# Substitutions in a minibinder against the thioredoxin-like (seleno)protein SaoT

The target is the thioredoxin-like (seleno)protein SaoT from *Mobilibacterium timonense*, possibly a single domain of it.

Target sequence: MKHPSIEFITACACCVTYAEMVKEMAGDFPEVETRVYVAGEDMDYIPKYGAVTESTMIINESEVVKEFSKSGIREAFRHAIETA

Starting binder sequence: SPKTPEEMERIADEMIDDRMRRGADPAKLLAHIGYAALQYGLSEEEMLRVLARARERLRGLVSEESFVRANREAGIPFSDDEVRRYFRVAERLA

Structure prediction before any mutation:
């Protein structure tokens, strides 16, 4: 059984705002398993995704998104549910 | 996507400056930078120059043993012998 997931790897200070939006929206989508990392601090993502140096959102452990907006992040949560 | 050595150096500088203010482990940062360089298409020689710069910027806060441990614990697919060689070459280039 695979649950929908969103992982956000924060690589630069400019993307901290988007990381916060992901955390906030996790509350709106409790069925989605959500994790936020800071690149180089918590490196658990490396076996799965490599040494990511650009801020990256990963949907359902496969789909990669590198452009962000509040509406785009909300749509990513809906997409995770639809495609899980 | 591929990066130039200069792009990787800028990324590494920014990561170090930001993450050290946050209290990050300098050995983990160095491990991340080295692996990222290869993943973004730098040659081993280019990666070693990036590591030498990063190590110098980290002002001796990374020992060889801490670098080996950081690579291993992160699951980075280098052997311990390769990691020691990378550290020693980067040290000589600095």
């Amino acid at each position: 059984m695979k649950h929908p997931s969103i992982e956000f790897i924060t690589a630069c200070a400019c993307c901290v705002t988007y990381a916060e939006m992901v955390k906030e929206m996790a509350g709106d989508f409790p069925e989605v398993e959500t994790r936020v990392y800071v690149a180089g601090e918590d490196m658990d993502y490396i076996p799965k995704y490599g040494a990511v140096t650009e801020s990256t959102m990963i949907i359902n452990e496969s789909e990669v998104v590198k452009e962000f907006s509040k509406s785009g992040i909300r749509e990513a949560f809906r997409h995770a549910i639809e495609t899980a | 996507s591929p990066k130039t050595p200069e792009e990787m150096e800028r990324i590494a500088d920014e990561m170090i400056d930001d993450r050290m203010r946050r209290g990050a482990d300098p050995a983990k940062l160095l491990a991340h930078i080295g692996y990222a360089a290869l993943q973004y298409g730098l040659s081993e020689e280019e990666m070693l120059r990036v590591l030498a710069r990063a190590r110098e910027r980290l002002r001796g806060l990374v020992s060889e043993e801490s670098f080996v441990r950081a690579n291993r614990e992160a699951g980075i697919p280098f052997s311990d012998d390769e990691v020691r060689r990378y550290f020693r070459v980067a040290e000589r280039l600095a």

No binding was measured; the structures and the effects described here are alike the output of computational prediction.

## 1. E14→R and Y40→H

The binder is altered by E14→R in helix 1 and Y40→H in a loop. Its predicted grip on the target is thereby tightened, and this mutant becomes the parent. In the starting design, binder Y40 hydrogen-bonds to target T53 and rests against it. H40 keeps the contact with T53 but directs its hydrogen bond to the backbone of target A51. Residue 14 has no steady target contact before or after. Elsewhere the changes are mixed: binder K3 and D18 gain contacts, while R22 loses its salt bridge with target E41. The contacts do not show which substitution is responsible.

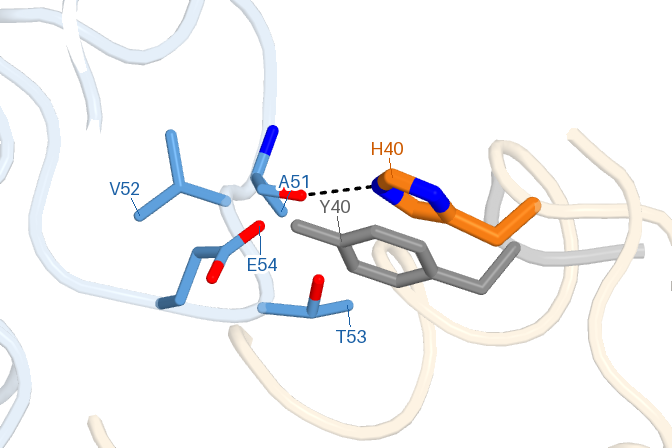
Close-up of Y40→H, with the old side chain in gray, the new one in orange and target residues A51, V52, T53 and E54 in blue. These views use one predicted model apiece and draw its polar contacts as dashes; the text goes by what most predictions agree on, which may be fewer bonds.

## 2. I11→E and D18→E

Under the I11→E and D18→E variant, interaction with the target is predicted to be strongly disfavoured, and the parent is kept. Both residues lie in helix 1. I11 sits against target T53, whereas E11 makes only slight contact there. E18 preserves the hydrogen bond to the backbone of target A13 but loses the contact with C12. The binder's D25 also loses a backbone-to-backbone hydrogen bond with target G40. A likely contributor is the charge at position 11, which replaces an apolar side chain.

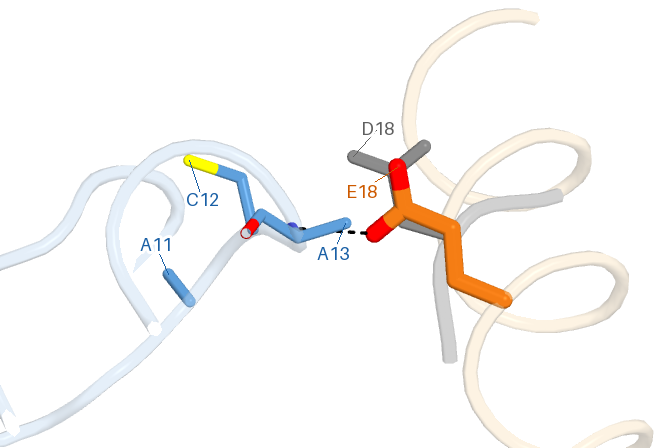
Close-up of D18→E beside target residues A11, C12 and A13.

## 3. H40→A and A74→E

For H40→A in the loop and A74→E in helix 4, the computed effect on binding is markedly unfavourable. The parent therefore stands. H40 had hydrogen-bonded to the backbone of target A51 and contacted T53; A40 only grazes target G40 and M43, in a pose that itself differs from the parent's. E74 exchanges light contacts with target M43, I46 and P47 for a light one with T53. Alanine's methyl group cannot replace the lost side-chain hydrogen bond, which may contribute, although the altered pose prevents a residue-by-residue account.

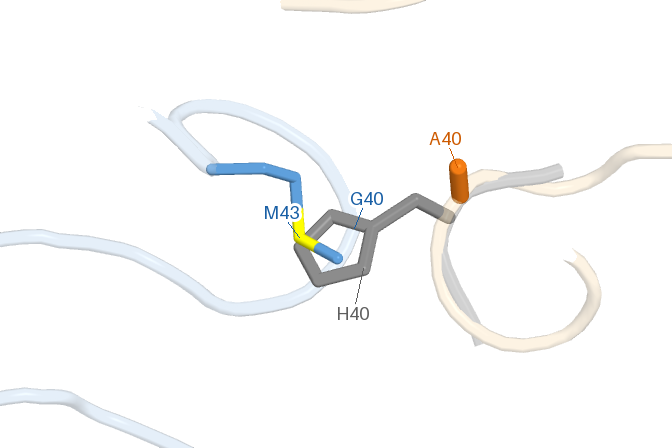
Close-up of H40→A near target residues G40 and M43, with the old binder laid onto the new pose.

## 4. M15→E and D18→G

Binder with M15→E and D18→G, both in helix 1: a much weaker predicted hit than the parent, which is retained. In the parent, M15 lightly contacts target A11 and V52, while D18 touches C12 and A13 and hydrogen-bonds to the backbone of A13. The model does not settle on a reliable placement for the mutant, so no new contacts can be described. Glycine has no side chain with which to make D18's hydrogen bond, a plausible part of the loss, but the effect of E15 cannot be separated from it.

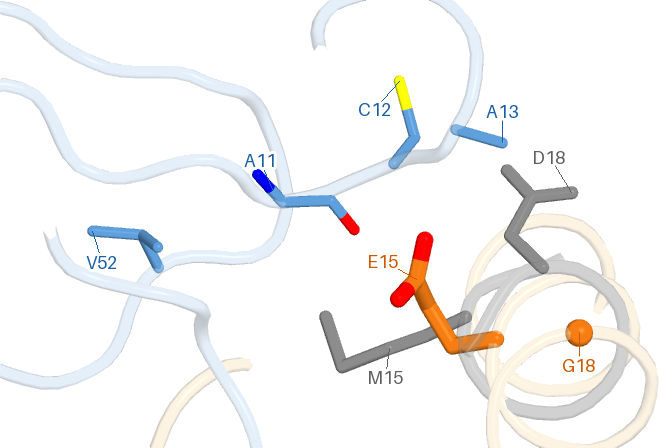
Close-up of M15→E and D18→G, with target residues A11, C12, A13 and V52.

## 5. L29→A and H32→Y

The binder is altered by L29→A and H32→Y, both in helix 2. Its predicted grip on the target is thereby greatly loosened, and the parent is unchanged. A29 loses the contact that L29 made with target G40. Y32, by contrast, keeps H32's hydrogen bond to target Y45, adds one to the backbone of V52, and reaches A39, G40 and I46 as well. Binder D18 meanwhile loses its contacts with C12 and A13. The richer contacts at position 32 do not explain the poor result.

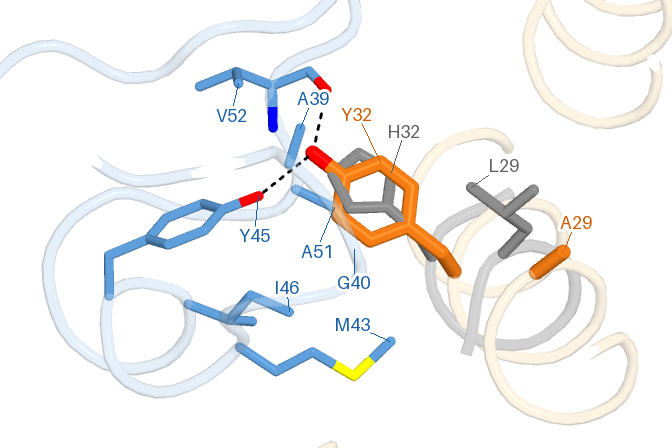
Close-up of L29→A and H32→Y among target residues A39, G40, M43, Y45, I46, A51 and V52.

## 6. L29→V and M47→A

Under the L29→V and M47→A variant, interaction with the target is predicted to be strongly favoured, and this mutant becomes the new parent. V29, in helix 2, touches target G40 more lightly than L29 did. Residue 47, in helix 3, has no steady target contact in either form. The notable gains lie elsewhere: binder R19 now hydrogen-bonds to the backbones of target T10 and A11 and contacts E41. Several contacts with G40 are lost in exchange. The improvement may reflect the better-engaged arginine, but neither substitution can be credited separately.

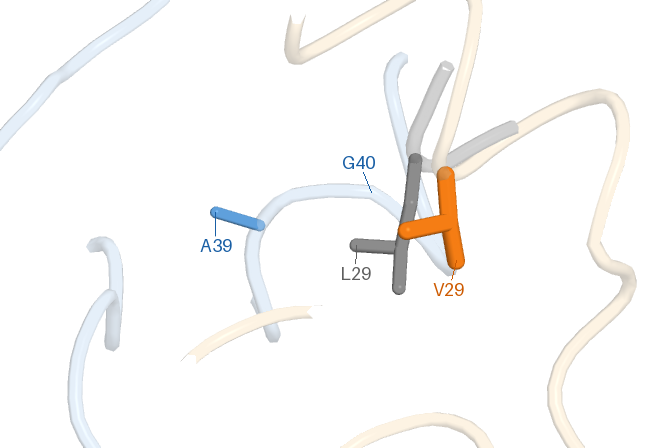
Close-up of L29→V beside target residues A39 and G40.

## 7. S1→P and A24→G

For S1→P and A24→G, both in loops, the computed effect on binding is strongly unfavourable, and the parent carries forward. Residue 1 makes no steady target contact in either form. A24 rests against target E41, while G24 scarcely meets it. Nearby, binder R22 loses its salt bridge with E41 and its contact with V38. Binder D18 gains a hydrogen bond to the backbone of A13, evidently without compensating. Glycine's lack of a side chain accounts for the weaker contact at position 24, though perhaps not for the whole effect.

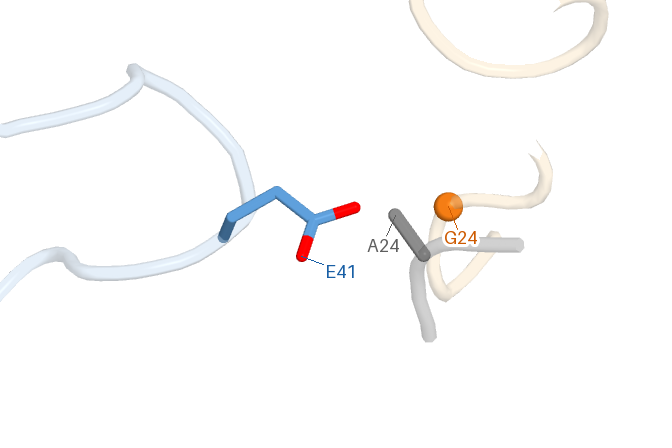
Close-up of A24→G beside target residue E41.

## 8. K28→L and H40→Y

Binder with K28→L in helix 2 and H40→Y in the loop: a far weaker predicted hit than the parent, which remains in place. K28 contacts target M43; H40 hydrogen-bonds to the backbone of A51 and contacts T53. The mutant has no dependable modelled pose, so the new side chains cannot be assigned contacts. Tyrosine occupied position 40 in the starting design, where the model did form an interface. It is therefore unlikely to be prohibitive in every context, and the cause here remains open.

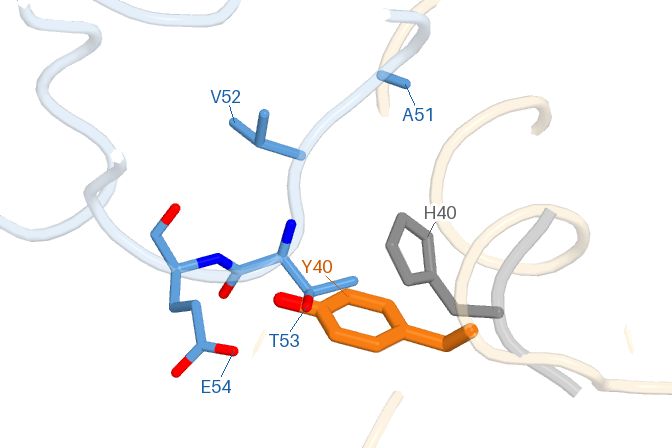
Close-up of H40→Y with target residues A51, V52, T53 and E54, the variant laid onto the earlier design's pose.

## 9. I11→Y and H32→F

The binder is altered by I11→Y in helix 1 and H32→F in helix 2. Its predicted grip on the target is thereby loosened, and the parent is kept. Y11 retains the contact with target T53 and adds a hydrogen bond to the backbone of target A11. F32 still lies against A39, G40, M43 and A51, but loses its contacts with Y45 and V52 together with the hydrogen bond to Y45. Phenylalanine's side chain cannot hydrogen-bond as histidine's does, which probably contributes to the decline.

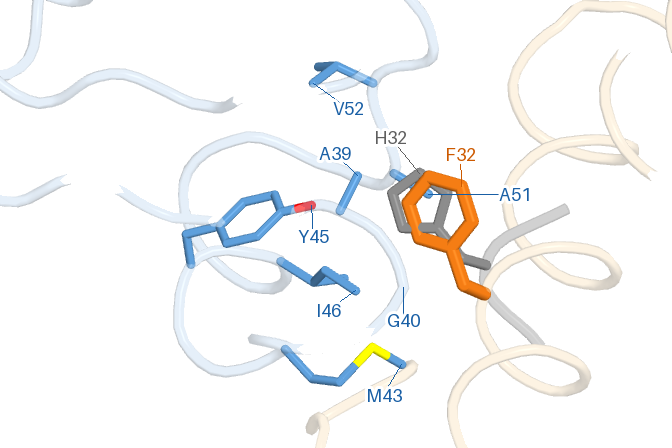
Close-up of H32→F among target residues A39, G40, M43, Y45, I46, A51 and V52.

## 10. R22→M and Q39→L

Under the R22→M and Q39→L variant, interaction with the target is predicted to be strongly disfavoured; the parent persists. R22, in helix 1, forms a salt bridge with target E41 and contacts V38, whereas M22 turns to V16. Q39, in helix 2, hydrogen-bonds to the backbone of target A51. L39 touches A51 and G50 but cannot make that bond. Binder R19 also loses hydrogen bonds to the backbones of A11 and A39. The shared inference is that apolar side chains cannot replace these polar interactions.

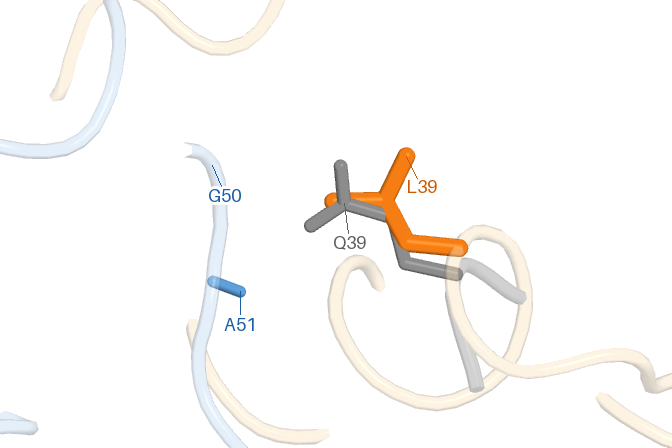
Close-up of Q39→L beside target residues G50 and A51.

## 11. D18→F and Q39→Y

For D18→F in helix 1 and Q39→Y in helix 2, the computed effect on binding is severely unfavourable, so the parent is not replaced. F18 gains extensive contact with target T10, A11, C12, A13, V16 and V38, where D18 only brushed A13. Y39 hydrogen-bonds to the backbone of target Y49 instead of A51. Binder R19 gains a salt bridge with E41 but loses its hydrogen bonds to the backbones of T10 and A11. The bulk of F18 may disturb that arrangement, although Y39 could equally be involved.

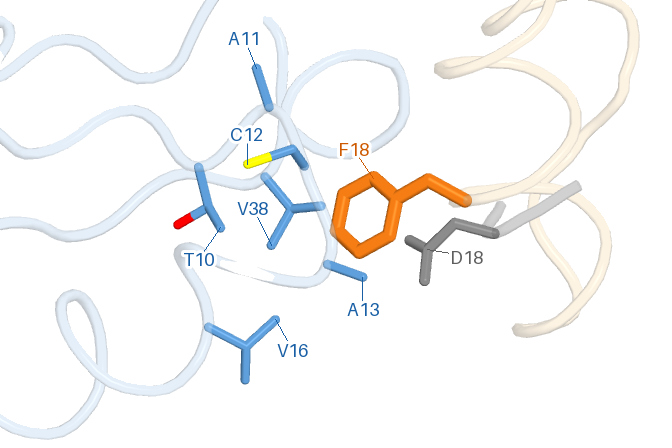
Close-up of D18→F among target residues T10, A11, C12, A13, V16 and V38.

## 12. K28→P and Y35→Q

Binder with K28→P and Y35→Q, both in helix 2: a far weaker predicted hit than the parent, which is retained. P28 keeps the contact with target M43 and adds G40. Q35 makes only slight contact with A51 and loses I46, both of which Y35 had covered. Binder R19 gains a salt bridge with E41 but gives up its hydrogen bonds to the backbones of T10 and A11. Replacing an aromatic ring with a smaller polar chain is a likely contributor, but the proline may matter too.

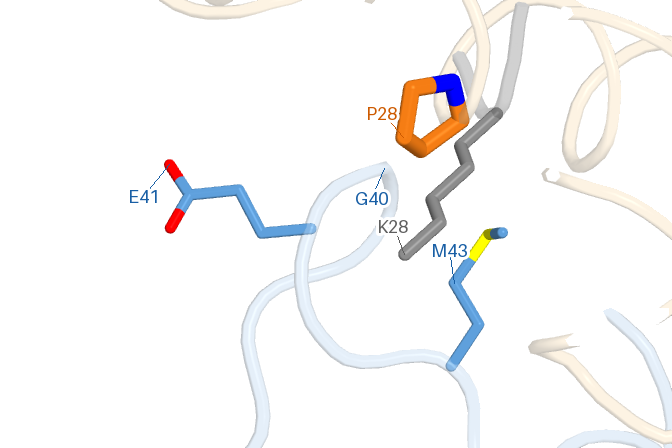
Close-up of K28→P near target residues G40, E41 and M43.

## 13. R19→Y and I76→D

The binder is altered by R19→Y in helix 1 and I76→D in a loop. Its predicted grip on the target is thereby much loosened, and the parent stands. R19 hydrogen-bonds to the backbones of target T10, A11 and A39 and contacts V38 and E41. Y19 keeps only the bond to A11, while touching A11, A39 and G40. D76 abandons the contact that I76 made with target I46. Tyrosine lacks arginine's positive charge, which suits the acidic E41; the loss at position 76 may add to the effect.

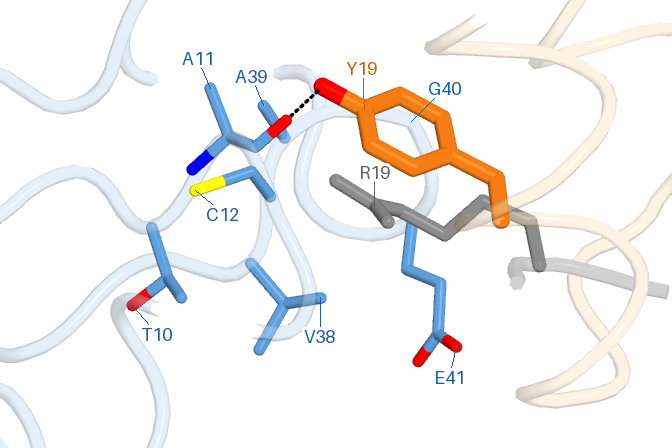
Close-up of R19→Y among target residues T10, A11, C12, V38, A39, G40 and E41.

## 14. H40→D and N71→H

Under the H40→D and N71→H variant, interaction with the target is predicted to be essentially unaffected, and the parent is kept. D40, in the loop, loses both the hydrogen bond to the backbone of target A51 and the contact with T53. Residue 71, in helix 4, has no steady target contact in either form. Binder Q39 gains a contact with A51, which may partly offset the loss. The result suggests that H40's contacts are not indispensable, unless N71→H conceals a cost.

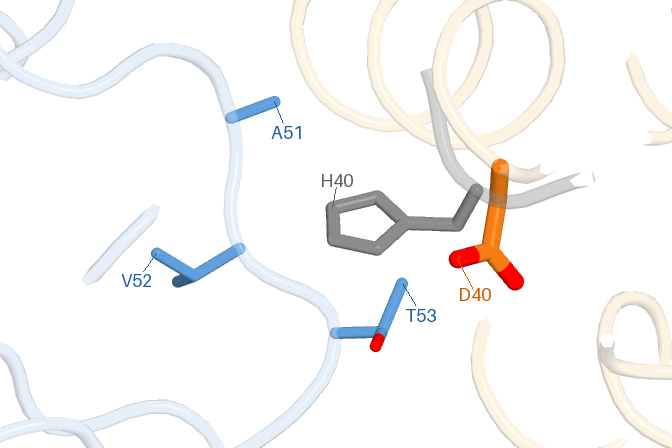
Close-up of H40→D beside target residues A51, V52 and T53.

## 15. R22→N and A24→Y

For R22→N in helix 1 and A24→Y in the adjoining loop, the computed effect on binding is strongly unfavourable. The parent remains. N22 loses all steady contact, including the salt bridge with target E41. Y24 keeps A24's contact with E41 and adds V38. Around them, binder K28 gains a hydrogen bond to the backbone of E41, but R19 loses its contacts with V38 and E41. Asparagine is shorter than arginine and uncharged, which plausibly explains the loss at position 22.

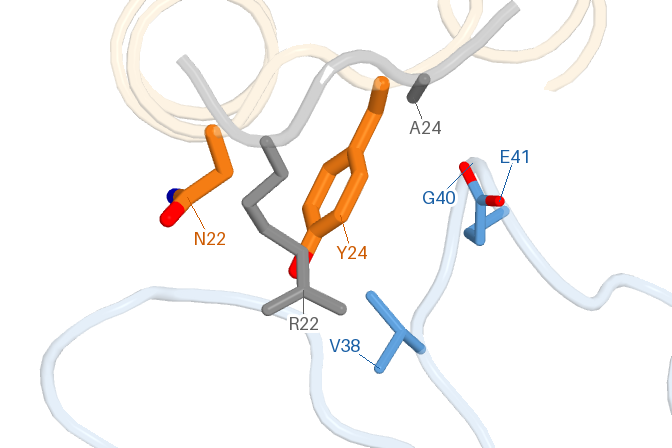
Close-up of R22→N and A24→Y beside target residues V38, G40 and E41.

## 16. S1→E and I76→V

Binder with S1→E and I76→V, both in loops: a weaker predicted hit than the parent, which is carried on. E1 acquires only a slight contact with target K66. V76 touches target I46 more lightly than I76 did. Binder A36 gains a contact with A51, while R22 loses V38. Valine is smaller than isoleucine, so reduced apolar contact with I46 is a reasonable, though unisolated, explanation.

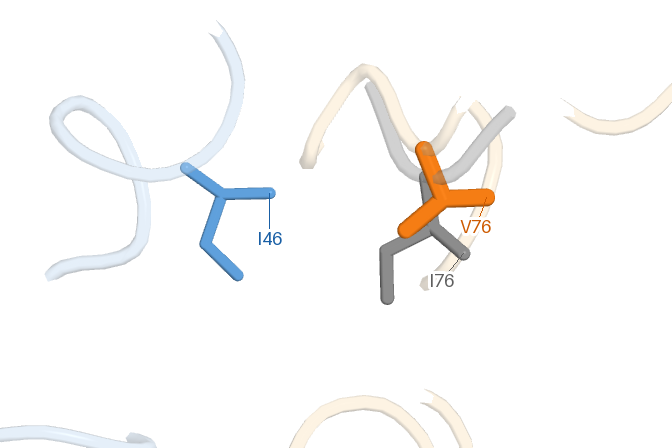
Close-up of I76→V beside target residue I46.

## 17. K3→P and R22→K

The binder is altered by K3→P in the N-terminal loop and R22→K in helix 1. Its predicted grip on the target is thereby loosened, and the parent is unchanged. P3 barely maintains K3's contact with target T53. K22 makes no steady contact, losing both V38 and the salt bridge with E41, although binder R19 now forms a salt bridge with E41 itself. Lysine retains the positive charge, so charge alone appears insufficient to preserve the role of R22.

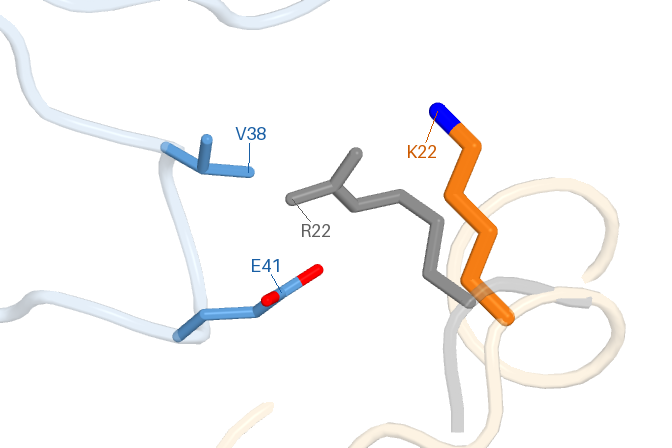
Close-up of R22→K beside target residues V38 and E41.

## 18. D18→P and A36→Y

Under the D18→P and A36→Y variant, interaction with the target is predicted to be strongly disfavoured, and the parent is retained. D18, in helix 1, lightly touches target A13; A36, in helix 2, lightly touches A51, V52 and T53. The model finds no trustworthy pose for the mutant, so its contacts cannot be compared. Tyrosine is much larger than alanine and may not fit where A36 approaches the target, but proline within helix 1 is an equally open possibility.

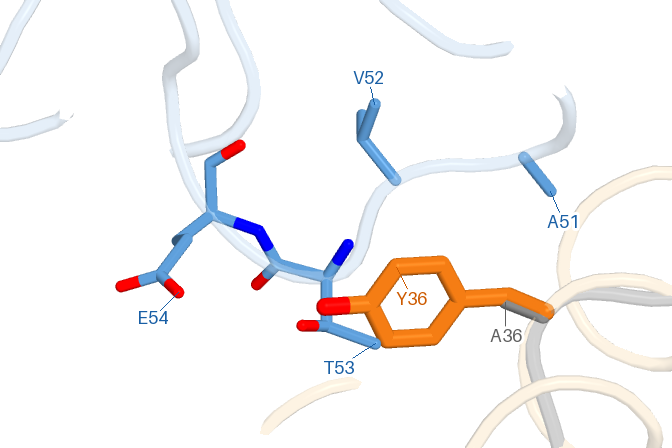
Close-up of A36→Y with target residues A51, V52, T53 and E54, the variant laid onto the earlier design's pose.

## 19. K3→H and R22→Q

For K3→H in the N-terminal loop and R22→Q in helix 1, the computed effect on binding is strongly unfavourable, and the parent is not displaced. H3 keeps the contact with target T53 and adds a hydrogen bond to it. Q22 only skims E41 and loses V38. Binder R19 also loses its hydrogen bonds to the backbones of T10 and A39. Glutamine is neutral and cannot form a salt bridge with E41, which is the more probable source of the loss.

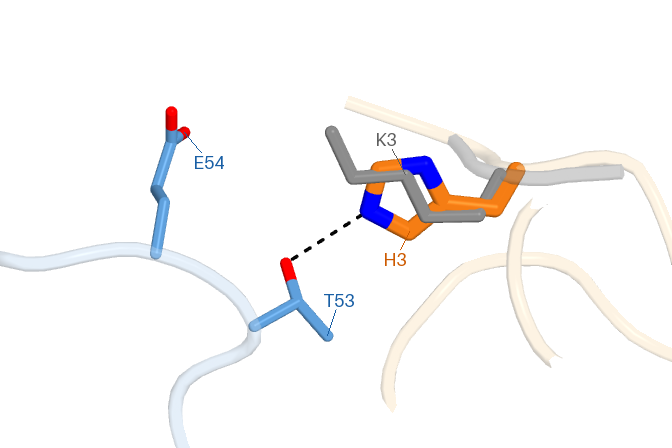
Close-up of K3→H beside target residues T53 and E54.

## The final design

The best design overall is the mutant from section 6, which carries E14→R, L29→V, Y40→H and M47→A. It is predicted to bind far better than the starting design.

Final binder sequence: SPKTPEEMERIADRMIDDRMRRGADPAKVLAHIGYAALQHGLSEEEALRVLARARERLRGLVSEESFVRANREAGIPFSDDEVRRYFRVAERLA

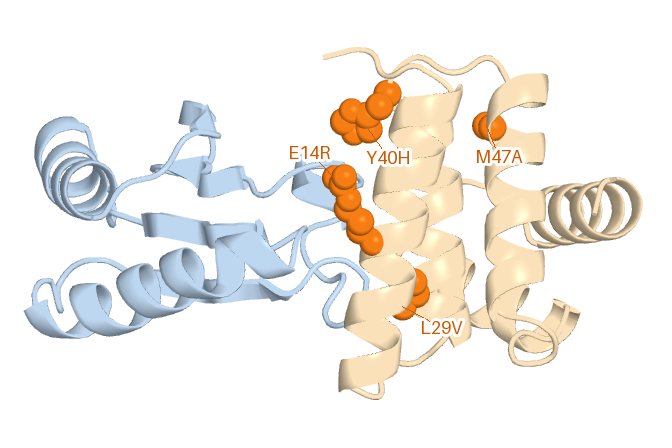
The whole final complex, with the target in pale blue, the binder in pale orange and the side chains that differ from the start shown as orange spheres.

## What this target wants from a binder

The predictions favor a binder whose helix 1 presents arginines to the target's E41 and V38. R19 also hydrogen-bonds to the backbones of T10, A11 and A39, and its replacement by tyrosine coincides with a large loss. At position 22, methionine, asparagine, lysine and glutamine all accompany weaker predicted binding. Each came with a second substitution, but the consistency favors keeping arginine.

In helix 2, the predictions favor a side chain at position 32 that fits among A39, G40, M43 and A51 and can hydrogen-bond to Y45. Histidine does both; tyrosine does too, yet its mutant fared poorly alongside L29→A. Q39 is best left able to hydrogen-bond to the backbone of A51, and Y35 aromatic against I46 and A51. Apolar residues suit positions 11 and 76, facing T53 and I46 respectively; acidic replacements there accompany large losses. Position 24 favors a small side chain, but glycine appears too small.

Position 40 is more permissive: histidine and aspartate are predicted to perform similarly, though the alanine and tyrosine mutants, each with a partner substitution, did worse. Position 18 tolerated none of the replacements tried, again always in combination.

Two cautions follow. Added contacts do not guarantee a better prediction, as F18, Y32 and Y24 show. Conversely, the largest gain came with changes at positions 29 and 47 that add no direct contact of their own, so residues at the margin of the interface, or away from it, also deserve attention.